A nanobody against a chorismate mutase domain-containing protein

The target is a chorismate mutase domain-containing protein, of which the sequence here may be a single domain. Its binding site is mostly helical, with lysines and an arginine set among hydrophobic side chains.

Target sequence: MRLDEIQSKTPVSDITKDIAFDKSLYQKVIKIINKRIKLGDLGAGAAKRSVIKRWKTGDRIAQGYNADLSKINLSISDVLK

Starting nanobody, 123 residues: QVQLVESGGGLAQAGGSLRLSCAASGRLSSDSLDAWFRQPPGKEREFVAAGDWDFGITYYADSVKGRFTISRDNAKNTVYLQMNSLKPEDTAVYYCAALEDDSDSYNFQFDYWGQGTQVTVSS

This is the structural model for those sequences.
Amino acid sequence: MRLDEIQSKTPVSDITKDIAFDKSLYQKVIKIINKRIKLGDLGAGAAKRSVIKRWKTGDRIAQGYNADLSKINLSISDVLK
Amino acid sequence: QVQLVESGGGLAQAGGSLRLSCAASGRLSSDSLDAWFRQPPGKEREFVAAGDWDFGITYYADSVKGRFTISRDNAKNTVYLQMNSLKPEDTAVYYCAALEDDSDSYNFQFDYWGQGTQVTVSS
């Protein structure tokens, strides 16, 4: 069963350019992805690996994390709420 | 010990509506993800709907999208599944499940499950 057809419609506009991507936001990104994994979303595992790799290599640019989330029909805006 | 108790199942006609409830019996310290699953006769259990209350997001299986709505009444510690435009294919035992908010990302199973409530939709 795929969950990617149920999604937030929040536009990915300039919001990512104004966001300081810190450890707190990273932890929320991991948390929302883990719940998608719990629900059986097959693409969420790949998104998690990419997010972890970005963090471990020092990437603090929110746009990349938003791109990872968009592959499972989520966005940074979903995490900020 | 927490127990989840489903109610609201029964017999409905095609095109009708039912509302399922899932009440937590006992102490549930926090509840970050609630879900409904169903098991049709002779088939494996399948995902129906979920609410991620930490982020205010709901998820639905394609087969129920636009017809079913998950919601939660925090004061009653009860999760609902509003089922509209019912079809015979919706016939199943419906289970609710809950995941408490915890920091252990290694637990890939829901913490609590209900015993199930039968929904039967006749044409």

Residues are numbered sequentially along each chain, without an antibody numbering scheme. All structures here are computer models, and all effects on binding are predicted from them rather than measured.

At the start, the binder's Asp52, Asp54 and Asp101 form salt bridges at target Lys31 and Lys35. Its Leu33, Ala50 and Tyr59 gather around target Leu39, while its third binding loop, CDR3, lies along target Ile37 and Lys38. Each round edits the best design so far, the incumbent, and is compared with it.

Round 1 combines Asp52→Glu in CDR2 with Ser105→Val in CDR3, and is expected to reduce affinity sharply. Asp52 had a salt bridge to target Lys35 and Ser105 grazed target Asn34, but the variant has no reliable bound arrangement. Glutamate's extra length may spoil a close fit, though either edit could be responsible.

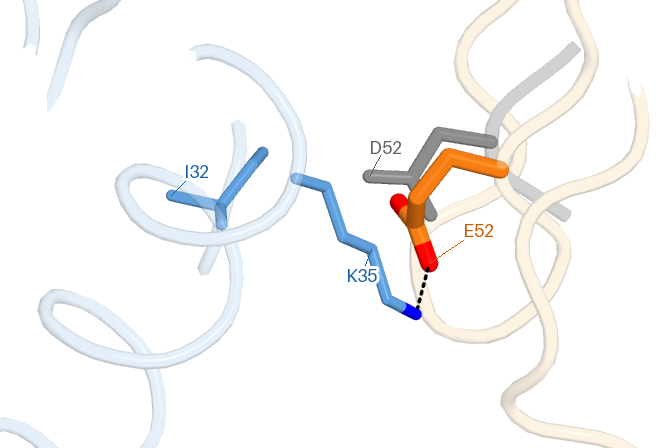
Asp52→Glu near target Ile32 and Lys35, with the old side chain gray, the new one orange and target residues blue. Only one of the repeated predictions is pictured each time, with dashes for its possible hydrogen bonds; the text goes by what most predictions agree on, which may be fewer bonds.

In round 2, Tyr59→Leu in CDR2 is expected to reduce affinity. Tyrosine rests against target Arg36 and Leu39, whereas leucine keeps only Arg36. A new hydrogen bond from binder Ser32 to target Lys35 apparently cannot make up for the ring's longer reach.

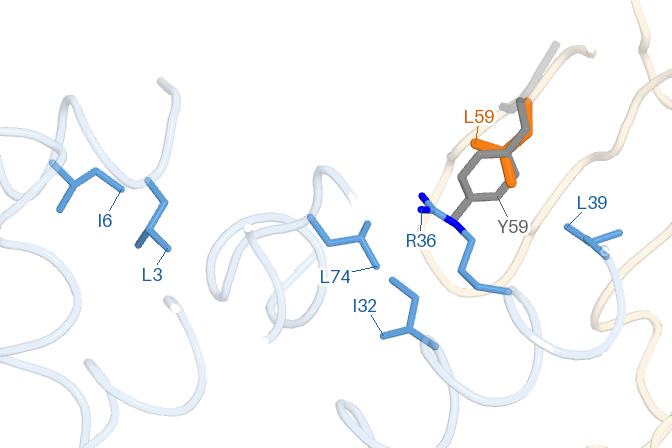
Tyr59→Leu among target Ile32, Arg36 and Leu39.

Round 3 tries Asp54→Glu in CDR2, which is expected to leave affinity about the same. Either acid pairs with target Lys31 and Lys35, whose flexible side chains can probably adjust to the difference in length.

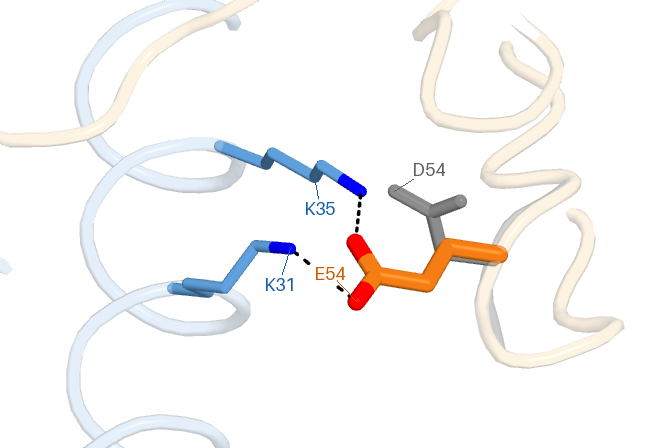
Asp54→Glu beside target Lys31 and Lys35.

Ile57→Leu, the CDR2 edit of round 4, is also predicted to make little difference. Leucine keeps isoleucine's contact with target Asp78 and adds target Ile32, without evident benefit. The starting design remains the incumbent.

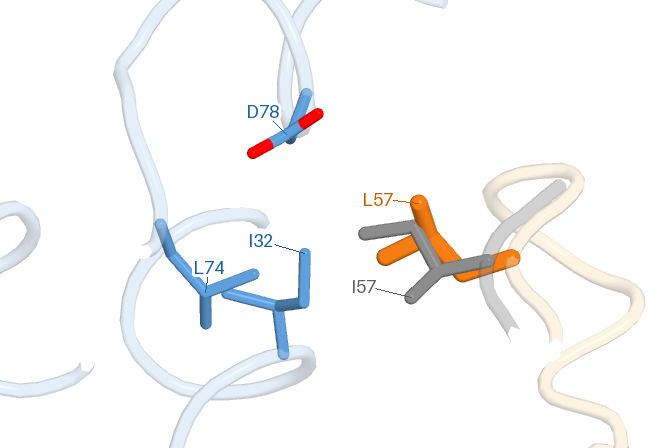
Ile57→Leu near target Ile32, Leu74 and Asp78.

Round 5 makes Leu33→Arg in CDR1, and a large drop in affinity is expected. Leucine lay against target Lys35 and Leu39; with arginine, the nanobody cannot be placed with confidence. A bulky positive side chain plausibly suits neither a hydrophobic patch nor the lysines around it.

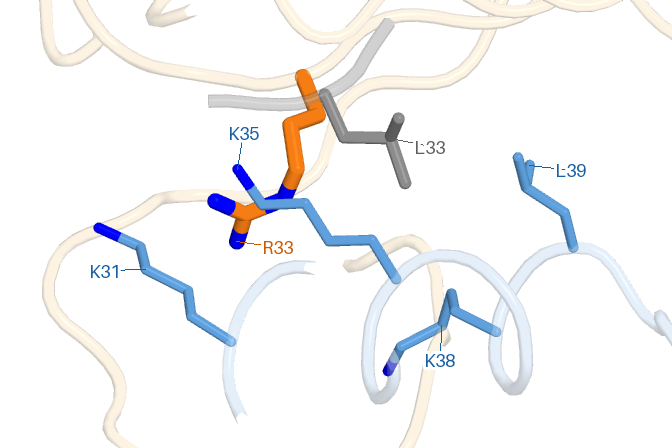
Leu33→Arg, overlaid on the incumbent's pose, near target Lys35, Lys38 and Leu39.

Round 6 pairs Leu33→Gln with Tyr59→Thr and is expected to reduce affinity greatly. No dependable complex emerges. Both original residues covered target Leu39, so losing hydrophobic surface there is a likely cause, although the edits' shares are unknown.

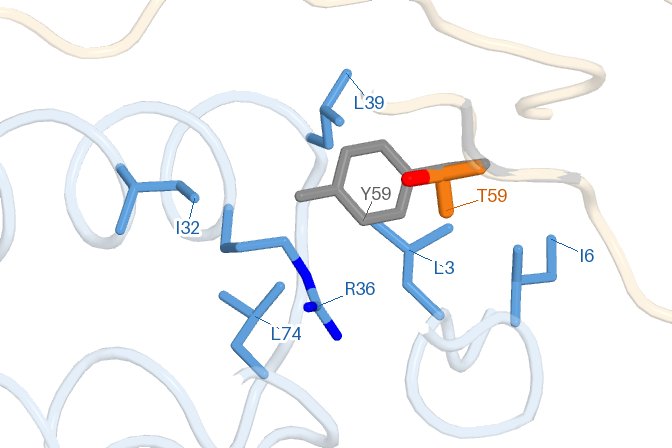
Tyr59→Thr, overlaid on the incumbent's pose, near target Arg36 and Leu39.

Round 7 brings Ser32→Asp in CDR1 together with Phe55→Trp and Ile57→Leu in CDR2. Affinity is expected to fall steeply, and the binding mode becomes uncertain. Binder Ser32 only brushed target Lys35, while Phe55 nestled among target Lys28, Lys31, Ile32 and Val79, where tryptophan may be too large. Since Leu57 was tolerated alone, suspicion falls on the other two edits.

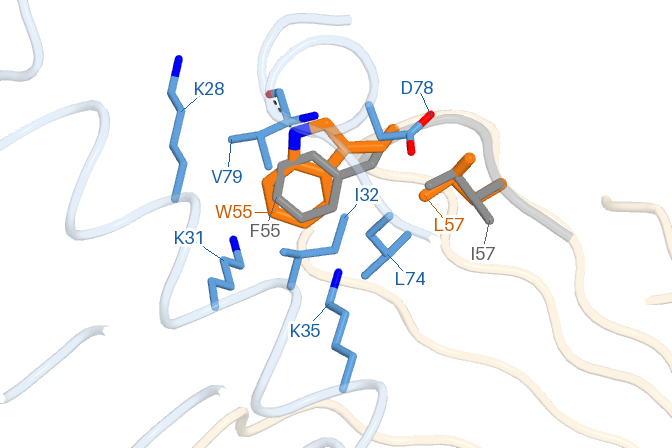
Phe55→Trp and Ile57→Leu among target Lys28, Lys31, Ile32, Asp78 and Val79.

With Ser32→Gln and Asp52→Gln, round 8 is expected to reduce affinity severely. The model finds no convincing placement. Neutral glutamine cannot reproduce Asp52's salt bridge to target Lys35 and, like glutamate, is longer than aspartate. Neither replacement at 52 is tested alone, however.

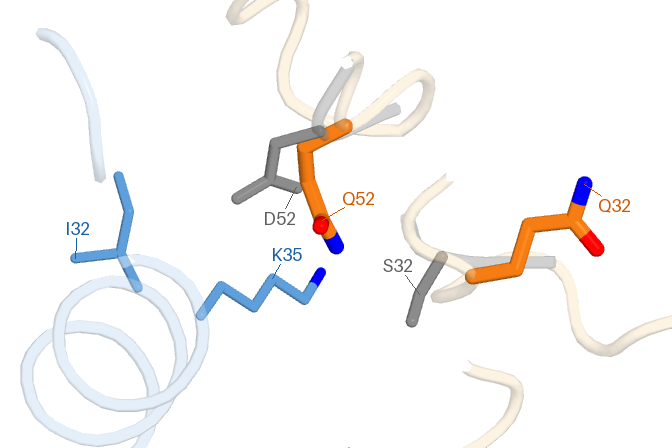
Asp52→Gln and Ser32→Gln, overlaid on the incumbent's pose, near target Ile32 and Lys35.

Round 9 changes CDR3 with Leu99→Tyr, Ser105→Pro and Phe108→Tyr, which together are expected to enhance affinity. Tyr99 keeps leucine's contact with target Lys38 and adds Lys35. Pro105 settles against target Asn34 and Ile37, where serine hardly reached, and may also stiffen the loop. Tyr108 touches target Ile37 more lightly than phenylalanine did, and binder Asp54 loses its bridge to target Lys31. No edit can be credited separately, and all three enter the new incumbent.

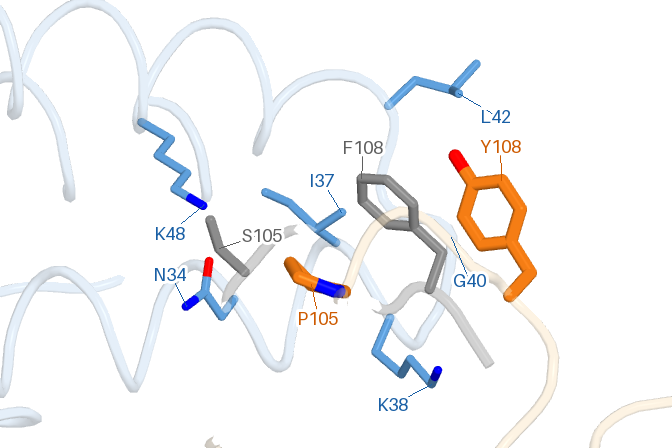
Ser105→Pro and Phe108→Tyr near target Asn34, Ile37 and Lys38, with the old binder overlaid on the new pose.

Round 10 applies Ala50→Val, Phe55→Tyr and Ile57→Pro to CDR2, and is expected to reduce affinity markedly. The original residues touched target Leu39 and the patch around target Ile32, but the variant has no trustworthy pose. Crowding by valine, a buried tyrosine hydroxyl or a backbone distorted by proline could each contribute.

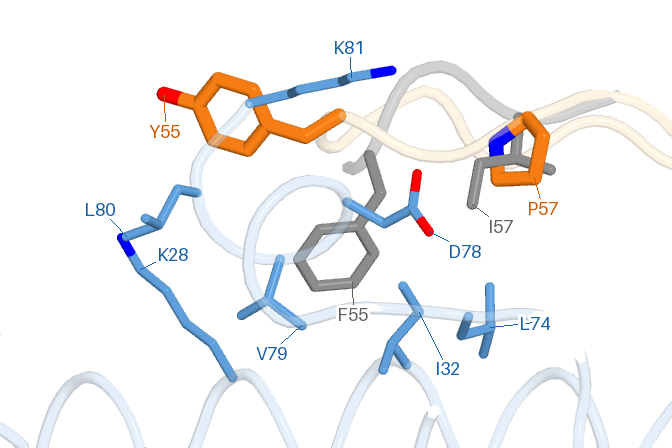
Phe55→Tyr and Ile57→Pro, overlaid on the incumbent's pose, near target Lys28, Ile32, Asp78 and Val79.

In round 11, Asp54→Glu with Phe110→Pro in CDR3 is expected to enhance affinity. Glu54 keeps the bridge to target Lys35 and restores the one to Lys31, while Pro110 gives up phenylalanine's contact with target Lys38. Backbone hydrogen bonds to that lysine shift from binder Asn107 and Gln109 to Glu100 and Asp101, and binder Tyr99 trades target Lys35 for Leu39. Glu54 made no difference in round 3, so the gain may reflect the rearranged loop, glutamate's reach in this new setting, or both. The pair is carried forward.

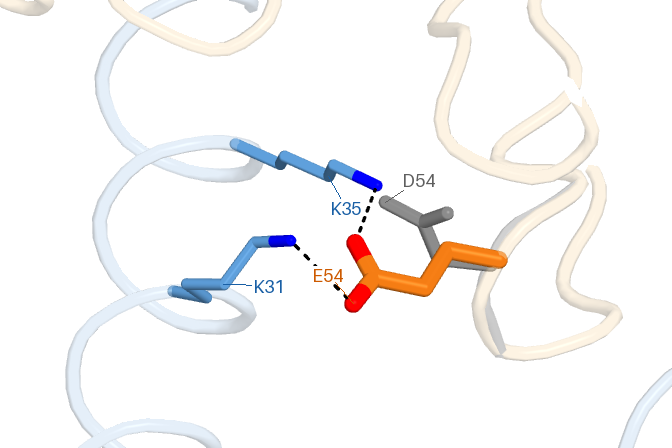
Asp54→Glu beside target Lys31 and Lys35, with the old binder overlaid on the new pose.

Round 12 tests Gln109→Lys in CDR3, with essentially no change in affinity expected. Neither residue holds a lasting contact with the target, which probably explains why the added charge is tolerated. The incumbent stays.

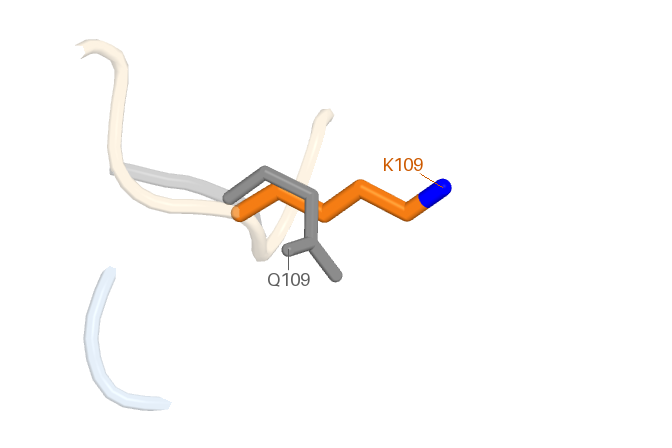
Gln109→Lys, with no target residue close enough to be drawn.

Round 13 joins Ala50→Gly and Thr58→Leu in CDR2 with Asp102→Gly in CDR3, and is expected to reduce affinity drastically. No credible docking results. Ala50 sat against target Leu39, while Thr58 only skimmed target Asp4 and Gln7, and Asp102 target Lys38. The glycines might remove packing and loosen the loops, but the cause is unresolved.

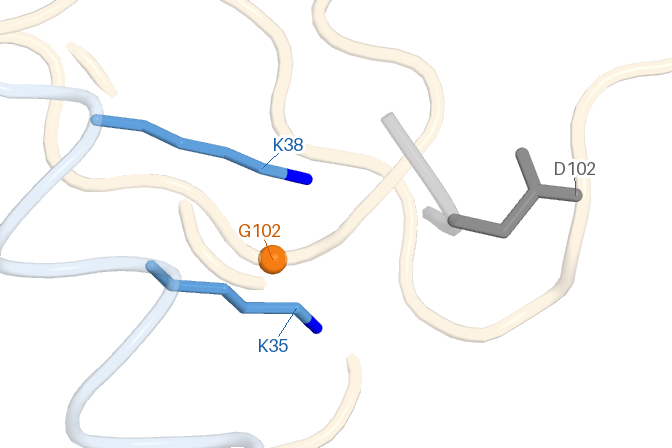
Asp102→Gly, overlaid on the incumbent's pose, near target Lys35 and Lys38.

Round 14 returns to Ile57→Leu, now expected to enhance affinity. Isoleucine in this incumbent touches target Ile32 and Asp78, and leucine keeps only Ile32. The contacts do not explain the gain, but the contrast with round 4 suggests that an edit's value depends on the surrounding design. Leu57 joins the incumbent.

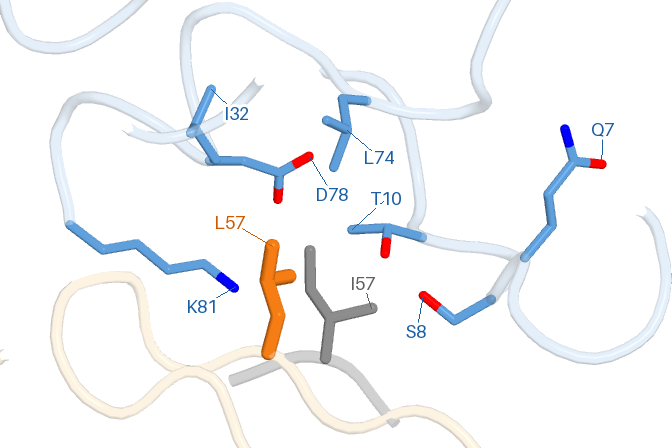
Ile57→Leu near target Ile32, Leu74 and Asp78.

Ser103→Leu in CDR3, in round 15, is expected to reduce affinity. Serine hydrogen-bonds to target Lys38, while leucine lacks a hydroxyl and finds no steady partner. Binder Asp101 also loses its backbone bond to that lysine and Pro105 its packing there, though Asn107 regains a backbone bond. The serine seems to help organize the loop, and it is retained.

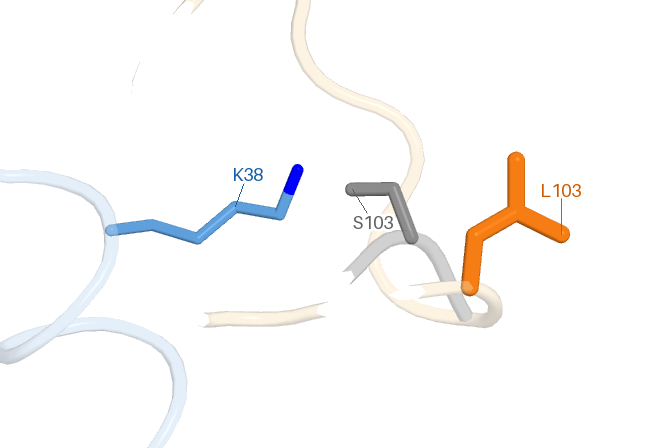
Ser103→Leu beside target Lys38.

Round 16 makes Glu54→Asp, Tyr99→His and Asp101→Ile, and is expected to reduce affinity substantially. The nanobody adopts a different pose. The bridges to target Lys31 and Lys35 vanish, leaving Asp54 just within reach of target Arg49. Position 99 moves from target Lys38 and Leu39 to Leu42 and Gly43, and Ile101 lands on target Ala46 and Arg49. Earlier incumbents accommodated Asp54, so losing the ring at 99 or the charge at 101 is the likelier trigger.

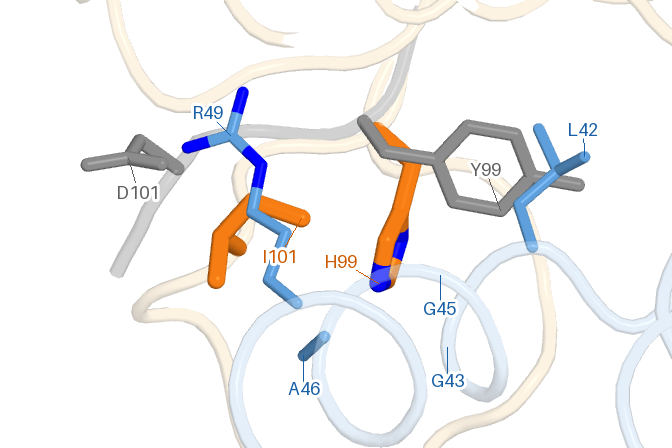
Asp101→Ile and Tyr99→His near target Leu42, Gly43, Ala46 and Arg49, with the old binder overlaid on the new pose.

The best design overall comes from round 14 and carries Asp54→Glu, Ile57→Leu, Leu99→Tyr, Ser105→Pro, Phe108→Tyr and Phe110→Pro. Its interface is modelled with confidence, and it is expected to bind far more tightly than the start.

Final sequence: QVQLVESGGGLAQAGGSLRLSCAASGRLSSDSLDAWFRQPPGKEREFVAAGDWEFGLTYYADSVKGRFTISRDNAKNTVYLQMNSLKPEDTAVYYCAAYEDDSDPYNYQPDYWGQGTQVTVSS

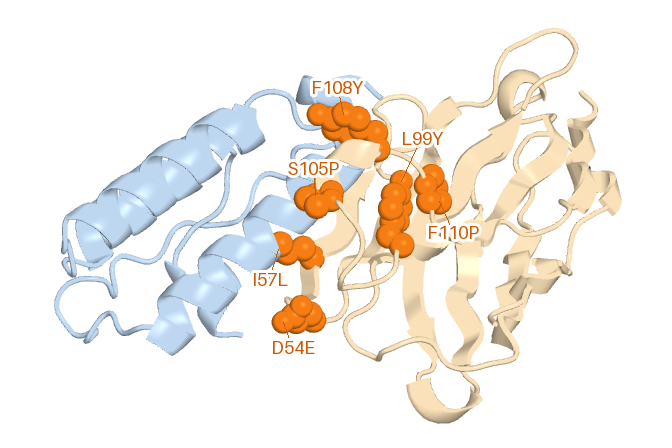
The whole final complex, with the target pale blue, the binder pale orange and side chains that differ from the start as orange spheres.

Against this target, the predictions favor acids facing its Lys31 and Lys35, supplied by binder Asp31, Asp52, Glu54 and Asp101. They favor hydrophobic cover of target Leu39 by binder Leu33, Ala50, Tyr59 and Tyr99, with binder Phe55 and Leu57 against target Ile32. In CDR3, they favor hydrogen bonds to target Lys38 from Ser103 and the backbone of residues 100 and 101, and the rings of Pro105, Tyr106 and Tyr108 on target Ile37.

The clearest things to avoid, each predicted to cost affinity alone, are arginine at binder position 33 and leucine at 59 or 103. Replacing binder Ala50, Asp52, Phe55 or Asp101 also looks risky, though that evidence comes only from combined edits.